User: The target is a bacterial histidine phosphatase family protein: MKQLYLIRHAKSSWKEAGLRDFDRPLNPRGETDAPLVGSWLHQQGILPDAIISSPANRAITTAQKIAAQVNFPPEQIIREPEIYEADVETLFQIIRFLDDGAQTIFLVGHNPGFTQLANYLAAGQVTGNIPTCGVVALQFPVASWRKISPHSGELLWYCTPKQLKK

The starting binder is a nanobody, numbered sequentially: QVQLAETGGGLVQPGGARTLSCAASESLLGFLRLGWYRQAPGKPRELVAEISFSGTTYYGDSLKGRFTISRDNAANTVNLQMNNLAPEDTALYYCNASRFKITGIEHYWGQGTQVTVSS

Predicted structure:
């Protein structure tokens, strides 16, 4: 059994003039939402074997804040440049390269690719849009990440910061 | 055990060209990235070129489009075409491959092949 947690980065700032998109930081909402989501994952007993993130500032910062809450060493987060602004095909290939020694993986990245990827992997449509810091959890009845096929994933749950704040 | 073997080094005249080739003991399709690094005497190892599983290439800044990385999936090799070579390109050239492991990105290195550009 393989479990994949697709996490869209937390809300970022558009206010810093002169910054490249790659370098945009989290805004105050994002700074709050990332540890909230991480704390909730911890409360569910979810422990990742690996965390793989886009290296863009907003994504890696989200990953680091979540890692802190689930007691995952932030220095062990894998930065994968191919995730940044990736399309579904690229993201799907990244998943099929994952180490089979890892059963539960957090993947942190960007829309629209992550929303499209969630709907591509799940047996049915999950959502029209994963909001910032939203989490889609999928389970696959396979022993190898290389054996994952489209539309084969069971949706375990779908969680957003808005839902957690109610 | 992943083994990488470089070929194609040797003595080259300034302005000359040379192709380096790296053969792998496993299918190159199983690697996240393939690349070439070099190390001149007394200098740190530096990236020359890399190619990702998606075909995206990246080159070291000092190379100015003189070098081209490619892979041949049928031959199971990754190649570095080097043009307009200069004495500053004299170095030991290493093949590198990398993949995801649970502990991070794991790198595999060849033994290196020497390229010497006569002054």
């Amino acid at each position: 059994m393989k479990q994949l947690y697709l996490i869209r980065h937390a809300k970022s700032s558009w206010k810093e003039a002169g910054l490249r998109d790659f370098d945009r930081p989290l805004n105050p909402r994002g700074e709050t939402d990332a540890p909230l989501v991480g704390s909730w994952l911890h409360q569910q007993g979810i422990l990742p074997d690996a965390i793989i993130s886009s290296p863009a500032n907003r994504a890696i910062t989200t990953a680091q804040k979540i890692a802190a809450q689930v007691n995952f060493p932030p220095e062990q987060i894998i930065r994968e440049p191919e995730i940044y602004e990736a399309d579904v095909e690229t993201l799907f290939q990244i998943i099929r390269f994952l180490d089979d020694g890892a059963q539960t993986i957090f993947l942190v990245g960007h829309n629209p690719g992550f929303t499209q990827l969630a709907n591509y992997l799940a047996a049915g449509q999950v959502t029209g849009n994963i909001p910032t810091c939203g989490v889609v959890a999928l389970q696959f009845p396979v022993a190898s990440w290389r054996k994952i096929s489209p539309h084969s994933g069971e949706l375990l749950w779908y969680c957003t910061p808005k839902q957690l704040k109610k | 055990q992943v083994q990488l073997a470089e070929t194609g080094g040797g003595l080259v005249q300034p302005g000359g060209a040379r192709t380096l080739s790296c053969a792998a003991s496993e299918s190159l399709l199983g690697f996240l990235r393939l690349g070439w690094y070099r190390q001149a005497p007394g200098k740190p190892r530096e990236l020359v070129a890399e190619i990702s599983f998606s075909g995206t290439t990246y080159y070291g800044d000092s190379l100015k489009g003189r070098f081209t990385i490619s892979r041949d999936n049928a031959a199971n090799t990754v190649n570095l075409q080097m043009n307009n070579l200069a004495p500053e390109d004299t170095a030991l050239y290493y093949c590198n491959a990398s993949r995801f492991k649970i502990t991070g990105i794991e790198h595999y290195w060849g033994q290196g092949t020497q390229v010497t550009v006569s002054s």

Reply: All structures and binding outcomes here are computed predictions, not measurements.

User: Would L32I with I102V leave the nanobody binding any differently from the starting design?

Reply: Yes, it is predicted to bind more strongly. In CDR1, I32 rests against target F97, a more natural partner for a hydrocarbon side chain than the charged E80 that L32 touches. In CDR3, V102 keeps the backbone hydrogen bond to target D99 and the contact with A102, trading D49 for packing on D99 and G101. Either mutation could be responsible, and both enter the baseline.

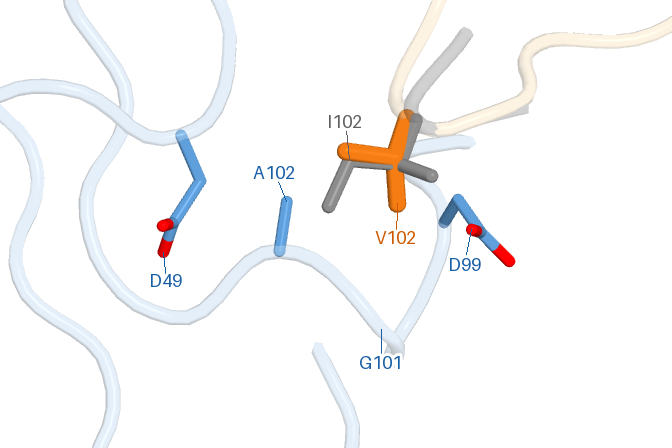
Binder mutation I102V, with the old side chain gray, the new one orange, and target D49, D99, G101 and A102 blue. These views use one predicted model apiece and draw its polar contacts as dashes; the discussion ignores those that don't recur across predictions.

User: Do S52G and F100T weaken or strengthen the grip on the target?

Reply: They weaken it greatly in the prediction, leaving no reliable binding position. In the baseline, S52 in CDR2 hydrogen-bonds to target E82, while F100 in CDR3 lies against E80 and the hydrophobic I78, I94, F97 and L98. Glycine has no hydroxyl, and threonine is probably too small to replace the ring. Both are discarded.

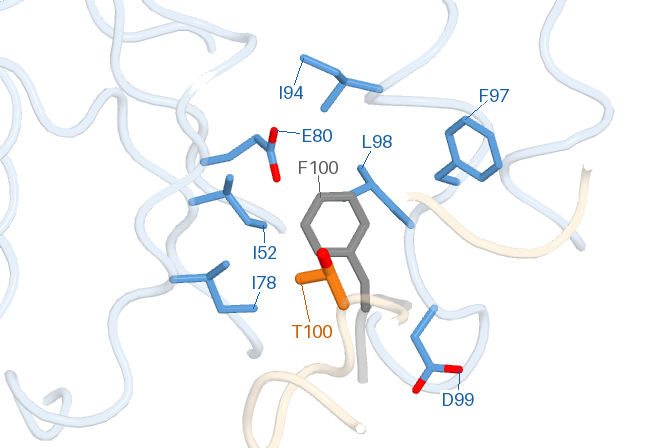
F100T laid onto the baseline pose, near target I78, E80, I94, F97 and L98.

User: What consequence do R33N and S52Y have for binding?

Reply: Predicted binding becomes much weaker, so the baseline stands. R33 in CDR1 forms a salt bridge with target E80, whereas the shorter, neutral asparagine finds no lasting partner. Y52 presses against target P81 and E82 but lacks serine's hydrogen bond to E82. Two polar links to acidic residues vanish together, which plausibly explains the drop.

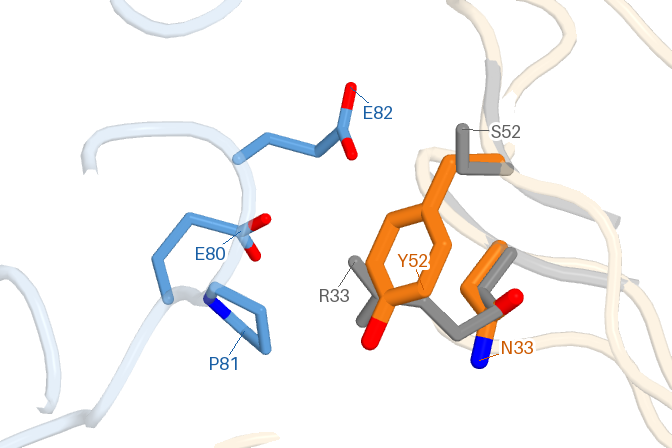
S52Y and R33N beside target E80, P81 and E82.

User: Determine whether binding rises after S54T and F100Y.

Reply: Yes, it rises in the model. T54 in CDR2 keeps the hydrogen bond to target E82 and now packs against it too. Y100 preserves the phenylalanine's contacts and adds a hydrogen bond to target E80. Each keeps the old chemistry while adding a little, a methyl or a hydroxyl, and both join the baseline.

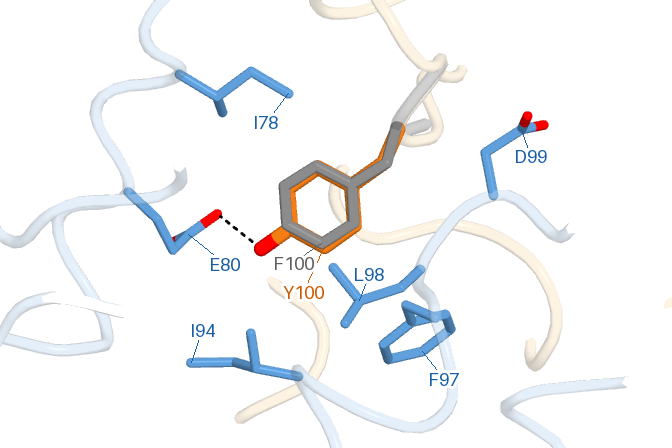
F100Y among target I78, E80, I94, F97 and L98.

User: How would you describe the impact of Y100I and V102S?

Reply: Strongly negative, the prediction suggests. Of the tyrosine's target partners, I100 retains only L98, and the hydrogen bond to E80 goes. S102 makes a backbone hydrogen bond to target D99 but loses valine's packing. Hydrophobicity alone seems insufficient at 100 without the reach of a ring. Neither is kept.

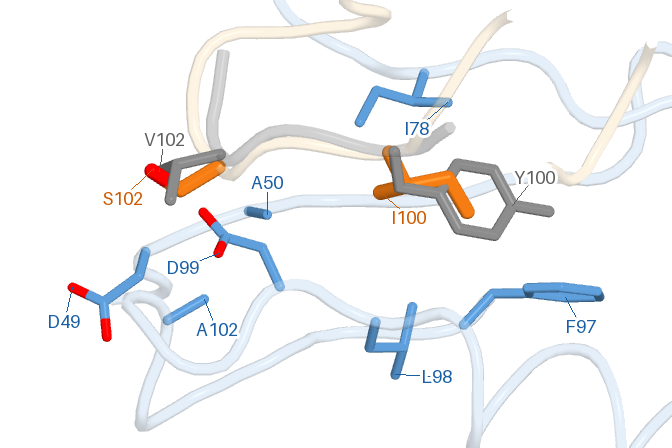
Y100I and V102S near target I78, F97, L98, D99 and A102.

User: Would Y100F with T103S bind any differently from the baseline?

Reply: Yes, more weakly, according to the model. F100 covers the same target residues but cannot hydrogen-bond to E80. In CDR3, T103 only grazes target Q76, and serine loses even that. The missing tyrosine hydroxyl is the likelier cause, though the pairing prevents certainty. The baseline stays.

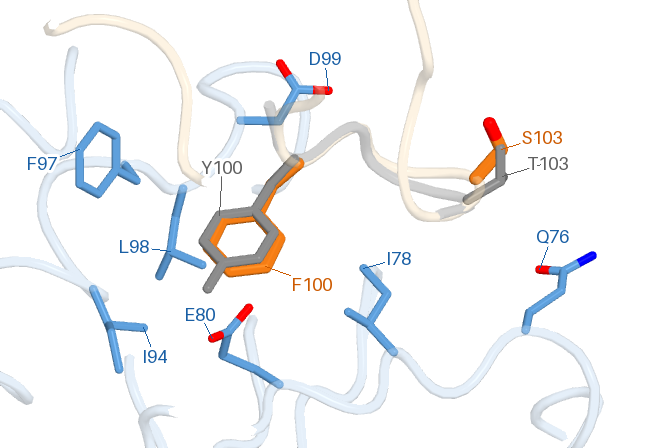
Y100F and T103S with target Q76, I78, E80, I94 and F97.

User: Do L29I and Y100N weaken or strengthen the grip?

Reply: They are predicted to weaken it severely, and no dependable pose emerges. L29 in CDR1 only brushes target F97 and R146, so suspicion falls mainly on Y100N, which offers a small polar amide to a largely hydrophobic patch. The pair is dropped.

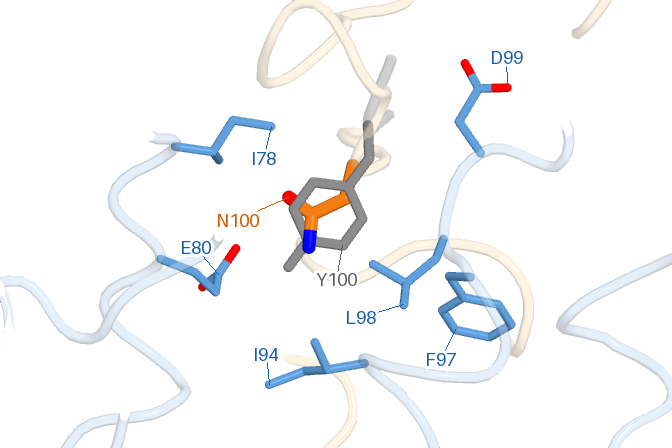
Y100N with target I78, E80, I94, F97 and L98.

User: What consequence do Y100W and T103R have?

Reply: Computed binding becomes much weaker, and neither is adopted. W100 keeps the tyrosine's packing and reaches target I52, but loses the hydrogen bond to E80. R103 hydrogen-bonds to target Q76 and the backbone of D49, and packs on F72 and Q76. These richer contacts do not explain so large a fall, although the bulkier side chains may strain the fit.

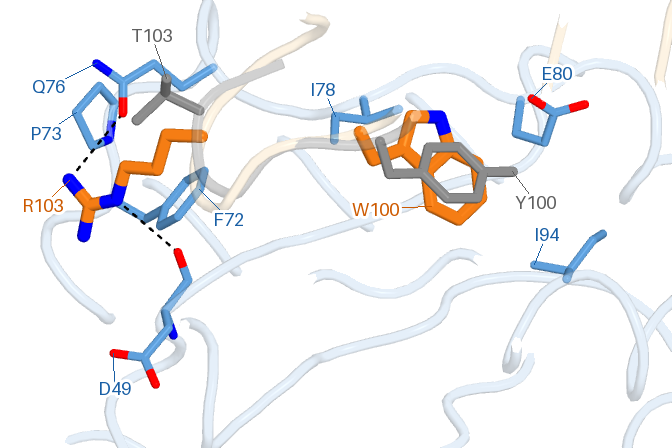
Y100W and T103R with target D49, F72, Q76, I78, E80 and I94.

User: Determine whether binding rises after T103L and I105G.

Reply: No, it falls sharply in the prediction. L103 skims target Q76 much as threonine does, but glycine removes the packing of binder I105 against target I78. That hydrophobic contact may matter considerably, or glycine may make CDR3 too flexible. The baseline is unchanged.

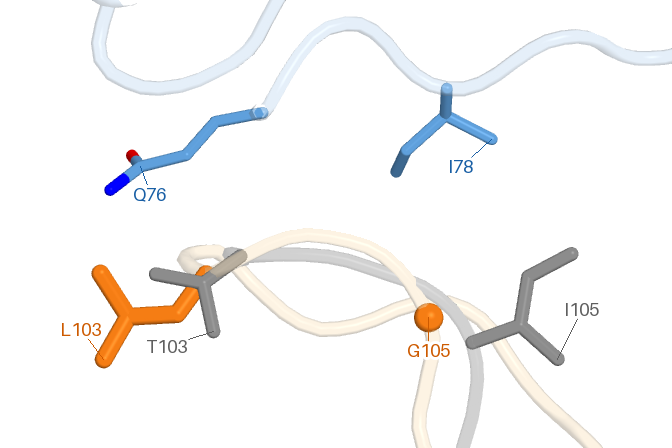
I105G and T103L beside target Q76 and I78.

User: How would you describe the impact of Y100I and K101Y?

Reply: Most likely very negative, going by the model. I100 again holds only target L98. Next to it in CDR3, Y101 lies against target D99 but has no positive charge to maintain lysine's salt bridge. Both isoleucine variants fare badly, which points to position 100 and leaves the cost of K101Y uncertain. Neither carries forward.

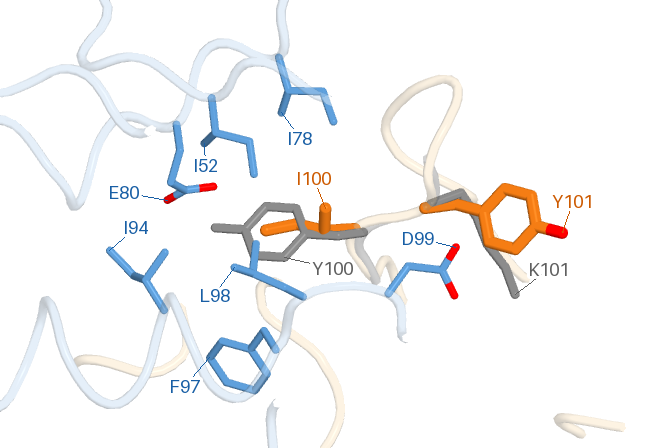
Y100I and K101Y near target I78, E80, F97, L98 and D99.

User: Would Y100F with E106V change how the nanobody binds?

Reply: Yes, it is expected to bind far more weakly, so both are set aside. F100 again keeps the packing and loses the hydrogen bond to target E80. Neither glutamate nor valine at 106 in CDR3 touches the target consistently, so the contacts cannot say why this is worse than the earlier Y100F round. An effect on loop shape is possible.

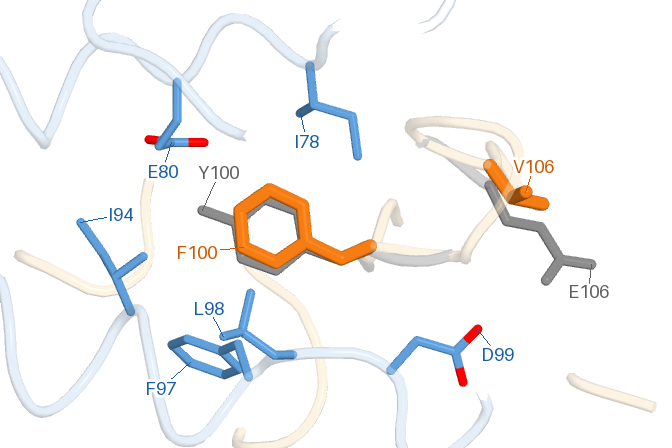
Y100F and E106V, with target I78, E80, I94, F97 and L98.

User: Do G30D and G104R weaken or strengthen the grip?

Reply: They strengthen the predicted grip, and both enter the baseline. G30 in CDR1 hardly meets target F97 and R146, whereas aspartate forms a salt bridge with R146. In CDR3, R104 only grazes target I78, as glycine does, while binder T103 gains packing on target F72. The new charge pair is the clearest explanation, but a contribution from R104 cannot be excluded.

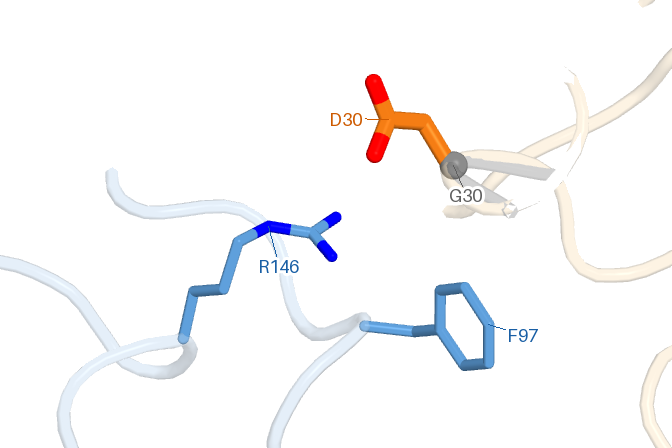
G30D beside target F97 and R146.

User: What consequence do S52Y and T54A have?

Reply: Modelled binding becomes weaker. Both CDR2 hydrogen bonds to target E82 disappear: Y52 merely leans on it, and A54 just brushes T90. Binder F53 also loses target E82 and T90, and binder K101 loses its salt bridge. A new hydrogen bond from binder Y58 to E82 apparently cannot replace the two small hydroxyl side chains, so the baseline holds.

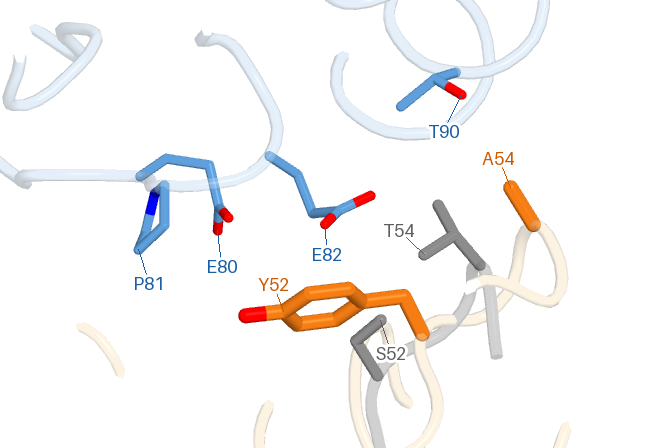
S52Y and T54A near target E80, P81, E82 and T90.

User: Determine whether binding rises after F31L and F53M.

Reply: No, it is predicted to fall. Position 31 in CDR1 barely reaches target F97 with either residue. In CDR2, M53 keeps target Q93, I94 and F97 but gives up E82 and T90. Binder S52 and T54 lose their hydrogen bonds to E82, though Y58 gains one. The F53 ring may both cover this helical surface and position its neighbors. Neither mutation is retained.

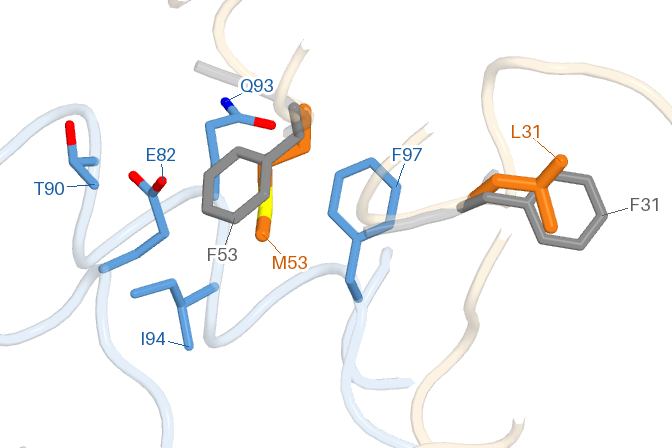
F53M and F31L with target E82, T90, Q93, I94 and F97.

User: How would you describe the impact of F53Q and Y100M?

Reply: Heavily negative in the prediction, with no trustworthy pose. Both rings that pack on target I94 and F97 give way to flexible side chains, one of them polar. That probably dismantles the hydrophobic center of the interface, though the two effects cannot be separated. The baseline remains.

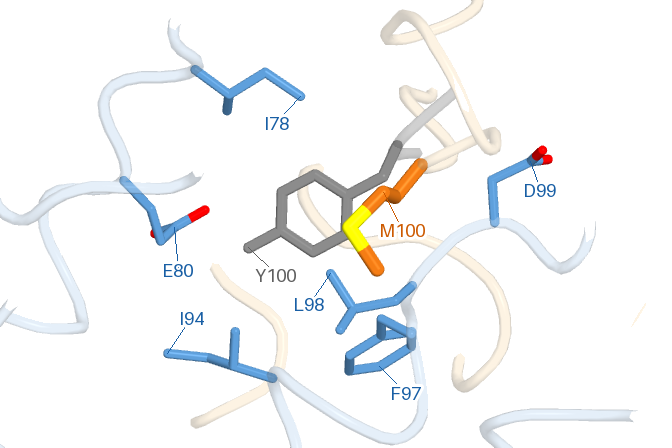
Y100M laid onto the baseline pose, near target I78, E80, I94, F97 and L98.

User: Would V102Y with T103Q bind any differently from the baseline?

Reply: No, essentially no differently in the model. Y102 keeps valine's contacts with target D49 and G101, adding A102 and a backbone hydrogen bond to D99. Q103 keeps target F72 and Q76 and hydrogen-bonds to the backbone of D49. Binder K101, however, loses its salt bridge to D99, so gains and losses may cancel. The baseline is kept.

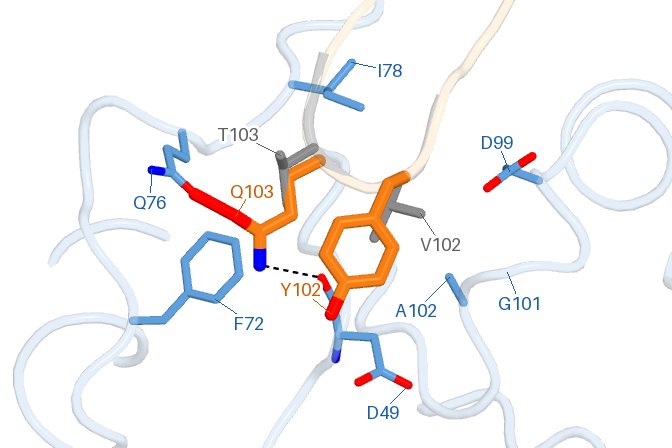
V102Y and T103Q with target D49, F72, Q76, D99, G101 and A102.

User: Do Y100V and T103I weaken or strengthen the grip?

Reply: They greatly weaken the computed grip. V100 makes only glancing contact with target I78, F97, L98 and D99, and has no hydrogen bond to E80. I103 keeps target Q76 but loses F72. As with isoleucine at 100, a short branched side chain seems unable to span the patch. Both are left out.

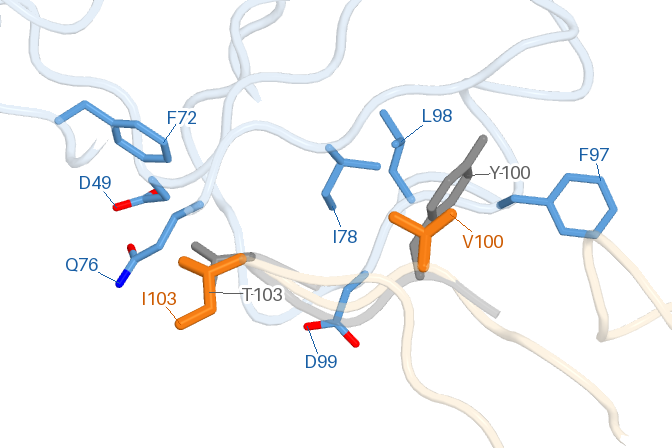
Y100V and T103I near target F72, Q76, I78, F97 and L98.

User: Which design is best overall, and what does this target want from a binder?

Reply: The best carries G30D, L32I, S54T, F100Y, I102V and G104R. It has a confidently modelled interface and is predicted to bind far better than the start: QVQLAETGGGLVQPGGARTLSCAASESLLDFIRLGWYRQAPGKPRELVAEISFTGTTYYGDSLKGRFTISRDNAANTVNLQMNNLAPEDTALYYCNASRYKVTRIEHYWGQGTQVTVSS

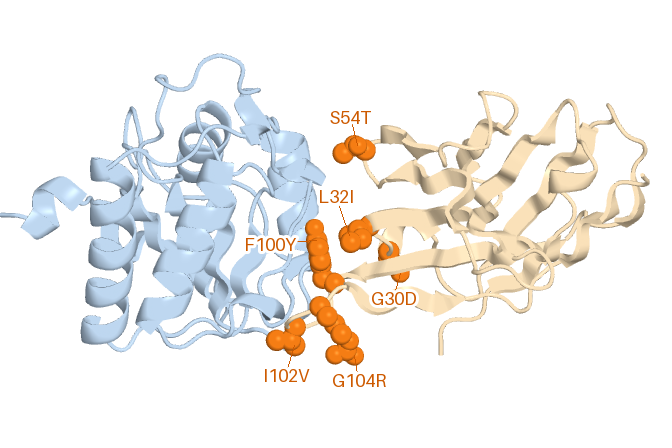
The final complex, with the target pale blue, the binder pale orange, and side chains that differ from the start as orange spheres.

The predictions favor two aromatic residues at the center: F53 against target T90, Q93, I94 and F97, and Y100 against I78, I94, F97 and L98, with its hydroxyl available to E80. Binder I32 and I105 extend this hydrophobic contact onto target F97 and I78.

Around that center, they favor complementary charges, pairing binder D30 with target R146, R33 with E80, and K101 with D99. Target E82 appears best served by small hydroxyl side chains, binder S52 and T54. Positions 102 and 103 look more tolerant, accepting tyrosine and glutamine together with no predicted gain.

The designs that fare worse replace tyrosine at 100, whether with something smaller or with tryptophan, remove the ring at 53, put tyrosine at 52, or give up R33 or I105. Because every round changes two residues, these are inferences about individual positions, best supported at 100.